# Antibody variants against a SWIM domain protein

The target, a zinc finger SWIM domain-containing protein from Halobacteriales: MSTTTSYDDALATRPFKHAIDRRDRRALSERLVVLEHGPDVYRVYSEDGTEYLVDIRTPSCTCPDFMYRDADCKHIRRARIEAGEHDLDSLAATVDGTIEKLDDHIANLAAQRAELVRLQRDIDRFGDDA

The starting antibody Fv: VH: QVQLVQSGAEVKKPGASVKVSCKASGYTFTDHFIHWVRQAPGQGLEWMGYIDPDDGYTKYAQNFQDRVTMTRDTSISTAYMELSRLRSDDTAVYYCARPGTATIAGGFLGYWGQGTTVTVSS VL: DIVMSQSPSSLSASVGDRVTITCKSSQSLRKEQFGINYLAWYQQKPGKSPKLLIYWASSLASGVPDRFSGSGSGTDFTLTISSLQPEDFATYYCQQAGKYSTFGQGTKLEIK

Here is the predicted structure of the unmutated complex.
């Protein structure tokens, strides 16, 4: 259980995992198979073989995430991606920006570490003749 | 091999609360909603609500909105239903159920727990 | 909430009879984009958990005998048992399987 957003902010490592909607991540990363069923209607199969019906226009899906939560579920997003109708450029830009932010934090931590290593050498010069 | 195993029978007094557990096995717990349905003696099935175990999202039937809380513990693949301010007419068998079947998605409750009898009496 | 009304509340029939149970919803359960209806039928025997018989109004669940069939669309649905068997003594429920699920009140089937 994460108990503090303030802690994450204090470390400035919050979170690439929050920068990308989990449904987009799952739509991109999961082994989903998409087959045409009709105009703007698709059959989407999950890795375990479960079949979902998807309409990308309305949109709608037979899955609980859509039916119960009114969410653009991973199935709708994946079907849109395969139909060329999902904004992948915006997702790519968000991922790129998140990577750049993480690279900045890595560089900052590396600089802090280097400074401590220098200080360690300085302390050693005064001697640990004991 | 999907299994939903519920906690044992409970006897409660009016005004108390009851918390029924439903332990899931044979599938990825966070991939499928858990519904709760009750049945008073000699009566029909009454849907109470559901929980998405992935993030804890819930939706409750209107007549339970004030008294029911559904939670889960993903570390032990267990869903919970707590009903508060119990009345004698809450005496029922309480079921957990999972939508779908091995190959079919949807809101159809293909897997059911064995039921938990809750008796509310003075 | 969508109200589900079953008819009849109870019935008696003999082995071999054709039995028909109806279910009516207060709103259409048809999803036009897919041509399906969000309606299920369940069988429940005394002391047991309900068992899914029919999903999407007309599709037979795995392991259910083909004497059971479902039909209907929109608001009017029917469960049919073509030749009643002794093990079909049970209560039958319809369910609308939408965002806020609701069940019919049940139909108790007694075998003469």
């Amino acid at each position: 259980m994460s108990t503090t957003t303030s802690y994450d902010d204090a470390l400035a490592t919050r979170p690439f995992k929050h920068a990308i909607d989990r449904r987009d991540r799952r739509a991109l990363s999961e082994r989903l198979v998409v087959l045409e069923h009709g105009p703007d209607v698709y059959r989407v199969y999950s890795e375990d073989g479960t079949e979902y019906l998807v309409d990308i226009r309305t949109p709608s899906c037979t899955c609980p995430d859509f039916m119960y939560r009114d969410a653009d579920c991973k199935h709708i997003r994946r079907a849109r991606i395969e139909a060329g109708e999902h904004d992948l450029d915006s997702l790519a830009a968000t991922v790129d920006g998140t990577i750049e932010k993480l690279d900045d934090h890595i560089a900052n931590l590396a600089a802090q570490r280097a400074e401590l290593v220098r200080l360690q050498r300085d302390i050693d010069r005064f001697g640990d003749d004991a | 091999q999907v299994q939903l195993v519920q906690s044992g029978a409970e006897v409660k007094k009016p005004g108390a609360s009851v918390k029924v557990s439903c332990k899931a096995s044979g599938y990825t717990f966070t991939d499928h909603f858990i519904h709760w349905v009750r049945q008073a003696p000699g009566q029909g099935l009454e849907w109470m609500g559901y929980i998405d175990p992935d993030d804890g999202y819930t939706k409750y039937a209107q007549n339970f909105q004030d008294r029911v809380t559904m939670t889960r513990d993903t570390s032990i693949s267990t869903a919970y239903m707590e009903l508060s301010r119990l009345r004698s007419d809450d005496t029922a068998v309480y079921y957990c159920a999972r939508p779908g079947t091995a190959t079919i998605a949807g809101g159809f409750l293909g897997y059911w727990g064995q039921g938990t009898t809750v008796t509310v009496s003075s | 909430d969508i109200v589900m009304s079953q008819s009849p509340s109870s019935l008696s029939a003999s082995v071999g009879d054709r039995v028909t149970i109806t279910c009516k919803s207060s709103q259409s359960l048809r999803k036009e984009q897919f041509g399906i209806n969000y309606l299920a039928w369940y069988q429940q025997k005394p002391g047991k958990s309900p068992k899914l018989l029919i999903y999407w109004a007309s599709s037979l669940a795995s392991g259910v005998p083909d004497r059971f069939s479902g039909s209907g669309s929109g608001t009017d649905f029917t469960l049919t048992i073509s030749s009643l068997q002794p093990e079909d003594f049970a209560t039958y429920y319809c369910q609308q399987a939408g965002k806020y699920s609701t069940f019919g009140q049940g139909t108790k089937l007694e075998i003469k």

The target site includes helical residues (Arg22, Arg26, Pro64, Met67, Tyr68, Arg69), a strand surface running from Gly49 to Asp55, and loop residues such as Asp48, Thr62 and Asp70. Binder residues are marked VH or VL, unmarked residues belong to the target, and numbering is sequential along each chain.

All structures are computed, so every effect on binding is a prediction rather than a measurement. Each variant is compared with its parent, the best design so far, and its swaps carry forward only if it improves on that parent.

## The light chain at the strand surface

Would VL Phe34Asp count as an affinity-maturing swap?

Result: No, it erodes predicted affinity. In the parent, this CDR-L1 ring lies against Val41, Leu53, Val54, Asp55, Ser60 and Thr62. The variant cannot be placed reliably, but a small, charged side chain probably suits this partly nonpolar patch poorly.

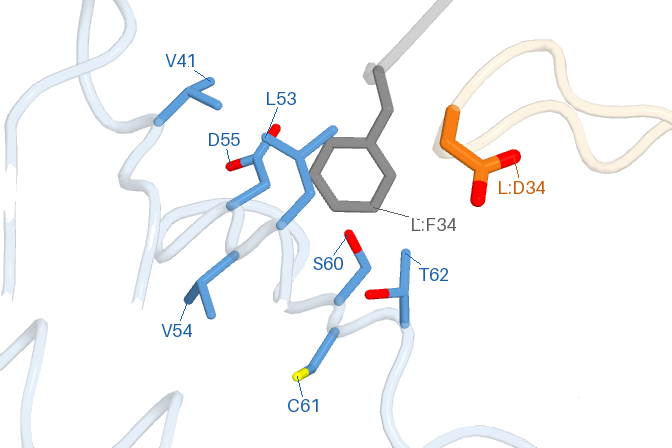
VL Phe34Asp near Val41, Leu53 and Asp55, with the old side chain gray, the new one orange and target residues blue. These views use one predicted model apiece and draw its polar contacts as dashes; a bond that most other predictions lack is treated as absent in the text.

How does VL Phe34Val alter recognition of the target?

Result: Predicted recognition worsens sharply, and the new contacts are uncertain. Valine is still nonpolar, which suggests that the patch also needs the reach and flat face of the ring.

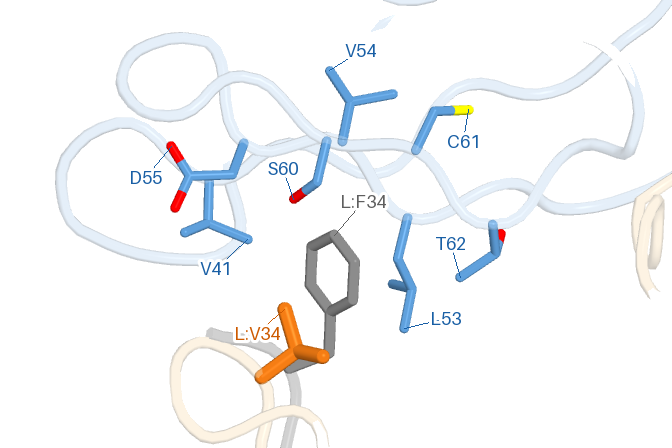
VL Phe34Val near Val41, Leu53 and Thr62, with the variant laid onto the parent's pose.

## Around Tyr68 and Arg69

Does VH Tyr57Val/VL Lys99Ile reduce affinity?

Result: Yes, predicted affinity falls steeply. In the parent, VH Tyr57 rests on Arg69, while VL Lys99 lies against Tyr68 and forms a salt bridge with Asp70. Losing the ring, the charge or both could be responsible, and the variant has no dependable bound structure.

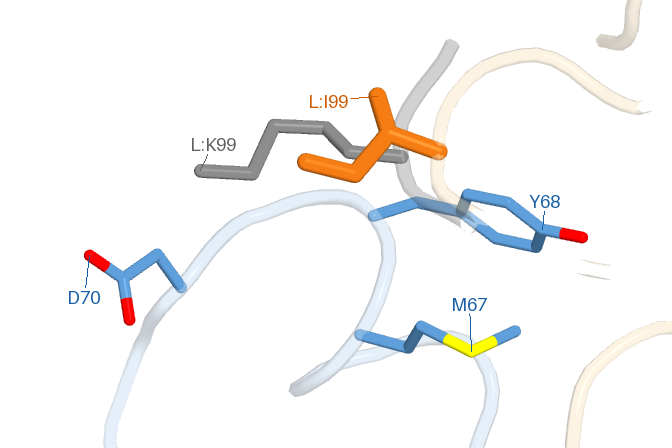
VL Lys99Ile beside Met67, Tyr68 and Asp70.

Does VH Phe33Trp/VH Asp55Tyr compromise binding?

Result: Yes, modelled binding suffers, and the variant's placement is uncertain. VH Phe33 originally fits against Pro64, Tyr68 and Arg69, and VH Asp55 pairs with Arg22 and Arg69. Tryptophan may crowd the site and tyrosine gives up a complementary charge, but their effects cannot be separated.

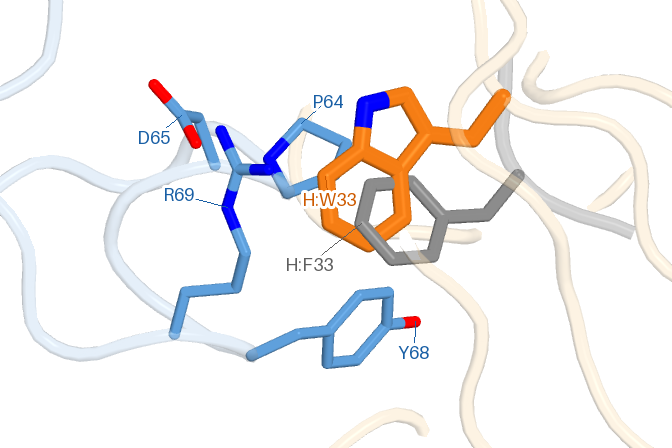
VH Phe33Trp beside Pro64, Asp65, Tyr68 and Arg69.

## Across the strand and helices

Will the target be bound less tightly after VH Ala102Gly/VL Lys31Leu?

Result: No, it is predicted to be bound much more tightly, and this variant becomes the parent. VL Leu31 meets Met67, where lysine had no lasting contact. In CDR-H3, VH Ala102 grazed Asp48 and Thr50, and glycine grazes Glu51. VH His32 gains a hydrogen bond to Asp48 and VH Ile104 reaches Leu53, while VH Ala105 leaves Tyr52. Nonpolar contact and a more flexible loop may both help, though neither swap can be credited alone.

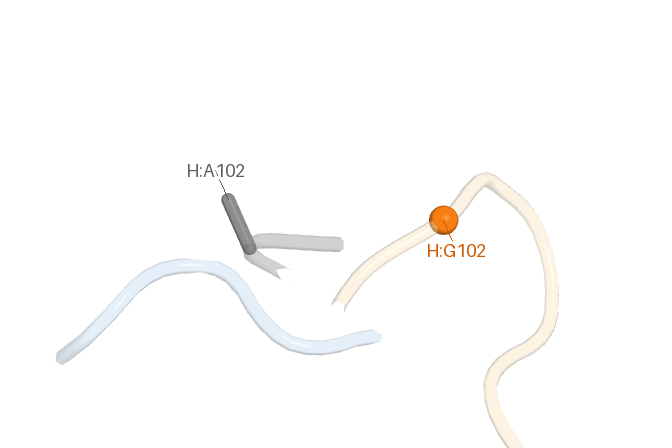
VH Ala102Gly, with the old binder laid onto the new pose and no target residue close enough to draw.

Would VH Phe33Val/VH Lys59Gly mature affinity?

Result: No, predicted affinity stays about flat. Valine keeps the ring's contact with Pro64 but loses Tyr68 and Arg69. Glycine drops lysine's hydrogen bond to the Tyr68 backbone, and VL Lys99 loses its salt bridge. The contacts do not explain why these losses cost so little.

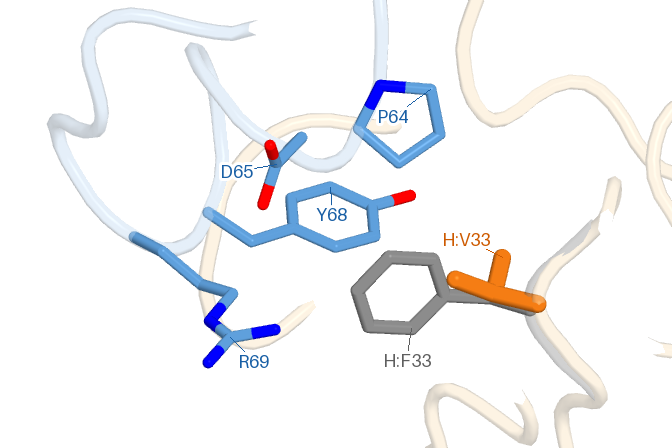
VH Phe33Val beside Pro64, Tyr68 and Arg69.

How does VH Thr30Ser affect recognition?

Result: Modelled recognition is essentially unchanged. Both side chains only brush Arg26 from CDR-H1, so threonine's extra methyl group seems dispensable.

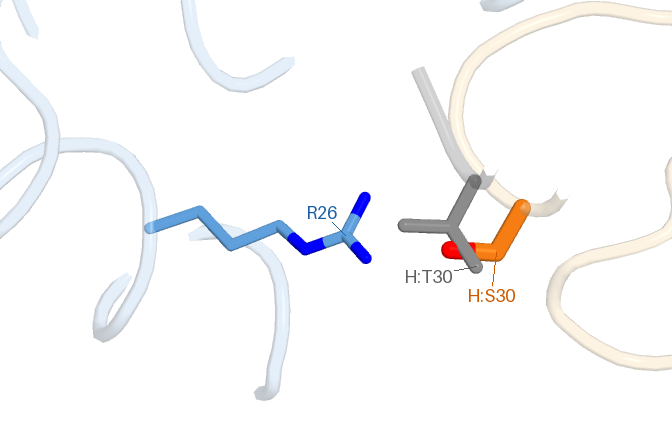
VH Thr30Ser beside Arg26.

## CDR-H3 beside Glu51

Does VH Ile104Arg/VH Ala105Tyr lower affinity?

Result: Yes, it greatly lowers predicted affinity. Arginine keeps isoleucine's contact with Glu51 and adds a salt bridge, but loses Leu53. Tyrosine forfeits alanine's backbone hydrogen bond with Glu51 and finds no steady partner. VH Tyr50 gains a bond to the Tyr68 backbone, while VH His32 loses Asp48 and VL Lys99 comes off Tyr68. The added bulk may spoil the loop's fit despite the new charge pair.

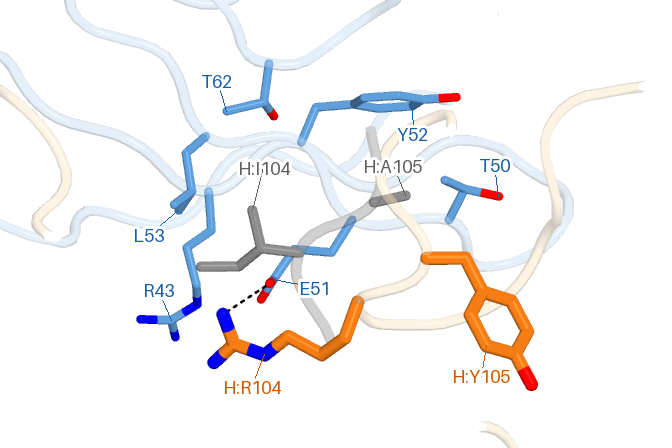
VH Ile104Arg/VH Ala105Tyr near Thr50, Glu51, Tyr52 and Leu53.

Is binding compromised by VH Thr103Gly/VH Ile104Leu?

Result: No, predicted binding is about the same. VH position 103 trades a faint contact with Glu51 for one with Thr50, and leucine loses isoleucine's hold on Glu51 and Leu53. VH Thr101 settles against Asp48, which may compensate.

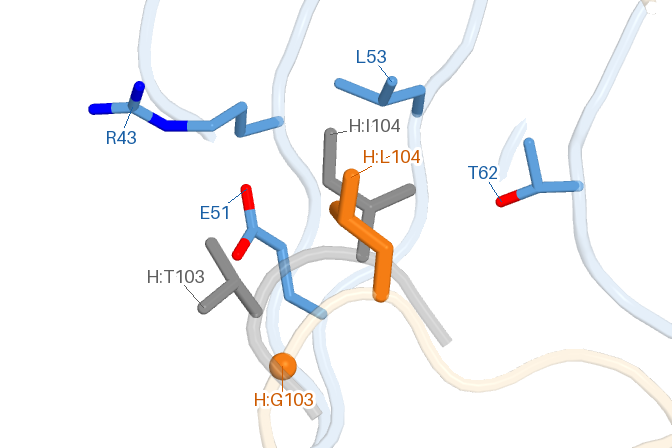
VH Thr103Gly/VH Ile104Leu near Glu51, Leu53 and Thr62.

Will the target be held less tightly after VH Thr103Gly/VL Lys99Pro?

Result: Yes, the predicted hold is weaker. Glycine skims Gly49 and Thr50 as well as Glu51, and VH Ile104 loses Leu53. In CDR-L3, proline still meets Tyr68 but cannot pair with Asp70. That lost salt bridge is a plausible cause, although neither swap is isolated.

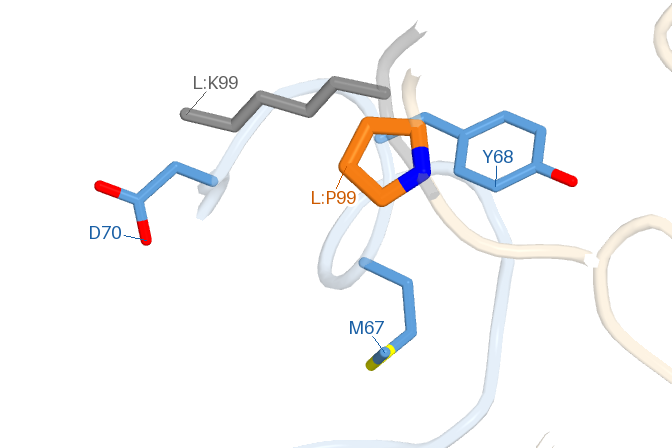
VL Lys99Pro beside Met67, Tyr68 and Asp70.

Is VH Ile104Leu alone an affinity-maturing swap?

Result: No, computed affinity stays level. Leucine lies against Glu51 and Leu53 as isoleucine does, consistent with their similar size and nonpolar character.

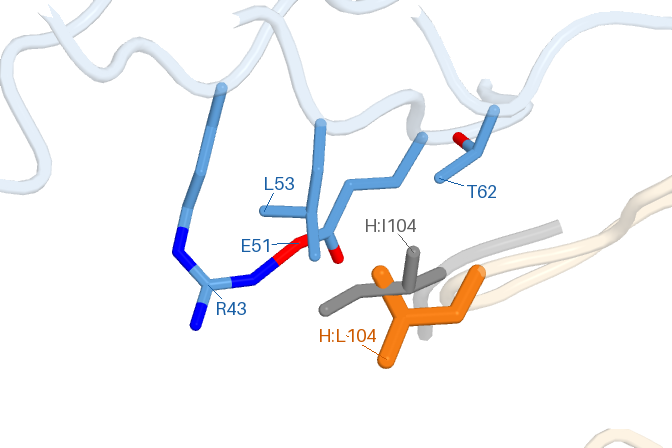
VH Ile104Leu near Glu51, Leu53 and Thr62.

## The aromatic contacts of CDR-H2 and CDR-L1

How does VH Tyr57Glu change recognition?

Result: Predicted recognition becomes far worse. Glutamate might seem a natural partner for Arg69, but the variant has no reliable placement. Both variants lacking this tyrosine fare badly, suggesting that Arg69 is better served here by a ring lying against it.

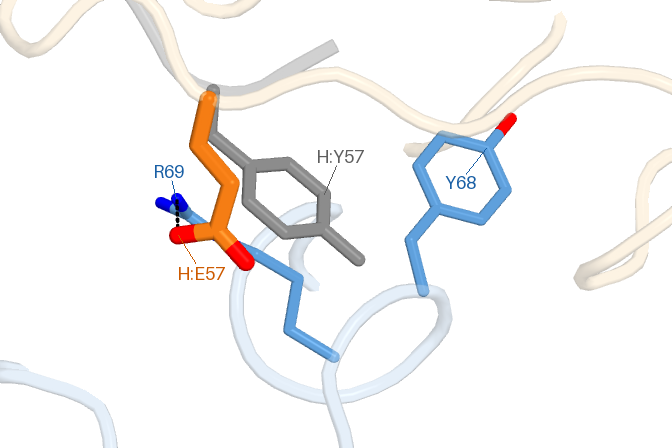
VH Tyr57Glu beside Tyr68 and Arg69.

Does VL Phe34Thr reduce affinity?

Result: Yes, predicted affinity drops greatly, and threonine's contacts are uncertain. The parent's ring covers Leu53 to Asp55 and Ser60 to Thr62. Charged, nonpolar and polar replacements all lose ground, probably because each is too small to cover this surface.

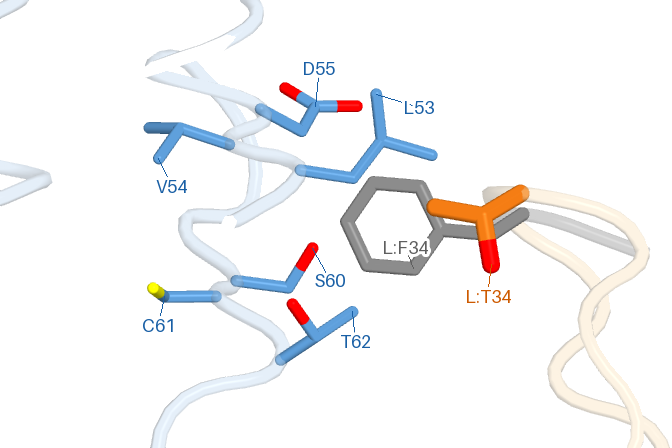
VL Phe34Thr near Leu53, Asp55, Ser60 and Thr62.

## CDR-H3 from strand to helix

Does VH Thr30Ser/VH Ala105Leu compromise binding?

Result: Yes, modelled binding is severely compromised. Serine still brushes Arg26. Leucine meets Thr50 but loses alanine's backbone bond with Glu51, while VH Tyr50 gains a bond to the Tyr68 backbone. Since VH Thr30Ser alone is neutral, leucine is the likely cause, perhaps because its bulk keeps the loop off the strand.

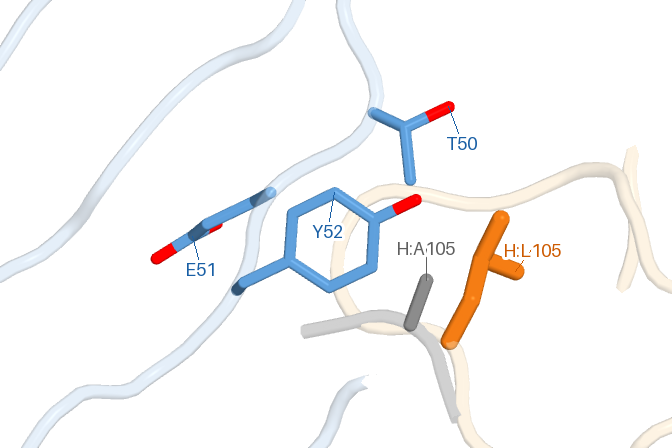
VH Ala105Leu beside Thr50, Glu51 and Tyr52.

Will the target be bound less tightly after VH Gly107Leu?

Result: No, tighter binding is predicted, and this variant becomes the parent. Glycine hardly reaches Pro64 and Tyr68, whereas leucine nestles against both and Met67, and its backbone hydrogen-bonds to Tyr68. Filling this nonpolar space apparently outweighs losing the VH His32 bond to Asp48 and the VH Ile104 contact with Leu53.

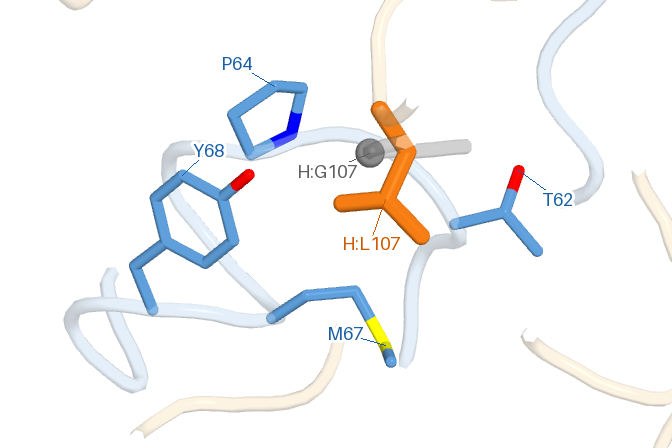
VH Gly107Leu beside Pro64, Met67 and Tyr68.

Would VH Ile104Leu/VL Ile36Leu mature affinity?

Result: Yes, predicted affinity rises, and both swaps carry forward. Where isoleucine only grazed Thr50, VH Leu104 lies along Glu51, Tyr52 and Leu53. It and VH Gly102 form backbone hydrogen bonds with Glu51. VH Thr101 meets Asp48 and VH Asp52 pairs with Arg22, though VH Leu107 loses its hydrogen bond. VL position 36 stays in faint contact with Leu53 and Thr62. Because VH Ile104Leu alone is neutral in an earlier parent, the gain may depend on VH Leu107 or on the VL swap.

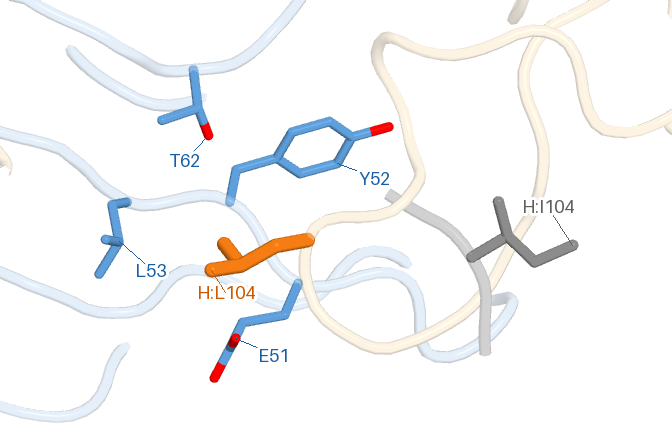
VH Ile104Leu near Glu51, Tyr52 and Leu53, with the old binder laid onto the new pose.

How does VH Leu107Gly/VL Asn37Tyr alter recognition?

Result: Predicted recognition is about unchanged, so the parent stays. Glycine gives up leucine's contacts with Pro64, Met67 and Tyr68 but makes a backbone bond to Tyr68. VH Ala105 gains a backbone bond with Glu51, while VH Thr101 loses Asp48 and VH Leu104 loses Tyr52. Neither residue at VL position 37 steadily touches the target. The new bonds may offset the losses, although an indirect effect of the VL swap remains possible.

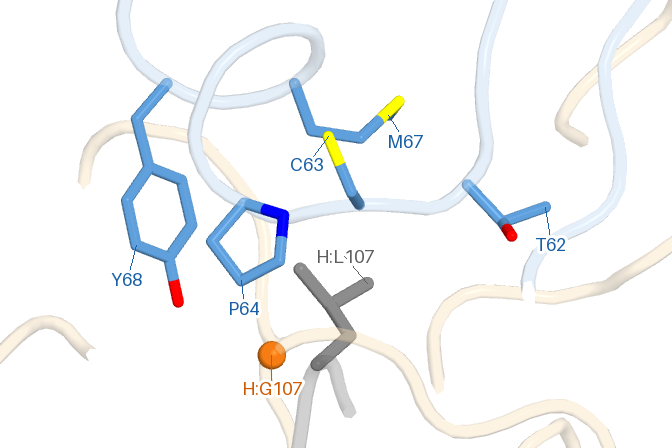
VH Leu107Gly beside Pro64, Met67 and Tyr68.

## The whole interface

The best design carries VH Ala102Gly/Ile104Leu/Gly107Leu and VL Lys31Leu/Ile36Leu, and is predicted to bind far better than the start.

Its sequence: VH: QVQLVQSGAEVKKPGASVKVSCKASGYTFTDHFIHWVRQAPGQGLEWMGYIDPDDGYTKYAQNFQDRVTMTRDTSISTAYMELSRLRSDDTAVYYCARPGTGTLAGLFLGYWGQGTTVTVSS VL: DIVMSQSPSSLSASVGDRVTITCKSSQSLRLEQFGLNYLAWYQQKPGKSPKLLIYWASSLASGVPDRFSGSGSGTDFTLTISSLQPEDFATYYCQQAGKYSTFGQGTKLEIK

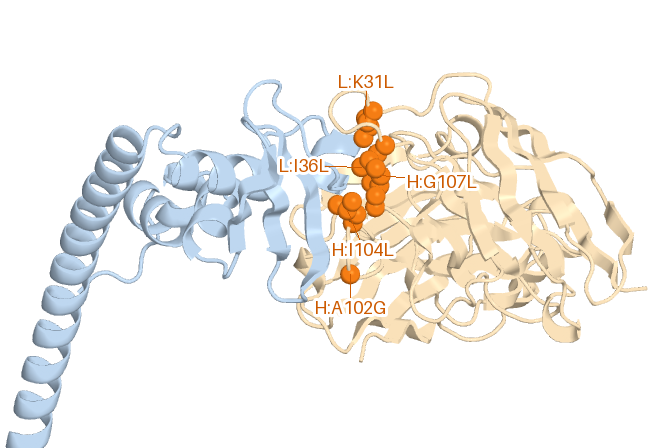
The final complex, with the target pale blue, the binder pale orange and side chains that differ from the start as orange spheres.

The predictions favor aromatic rings at VL position 34, over the Leu53 patch, and at VH position 57, against Arg69. They favor leucine at VH position 107 beside Pro64, Met67 and Tyr68, though glycine is tolerated in one combination. Paired swaps also support leucine at VL position 31 near Met67, and VH Gly102 and VH Leu104 along the Glu51 strand.

The best design keeps VH Asp31, Asp52, Asp54 and Asp55 facing the target's arginines, and VL Lys99 facing Asp70, although none of these charges is tested alone. The predictions argue against shrinking either key ring, enlarging VH Ala105, or giving up a close fit merely to add a complementary charge.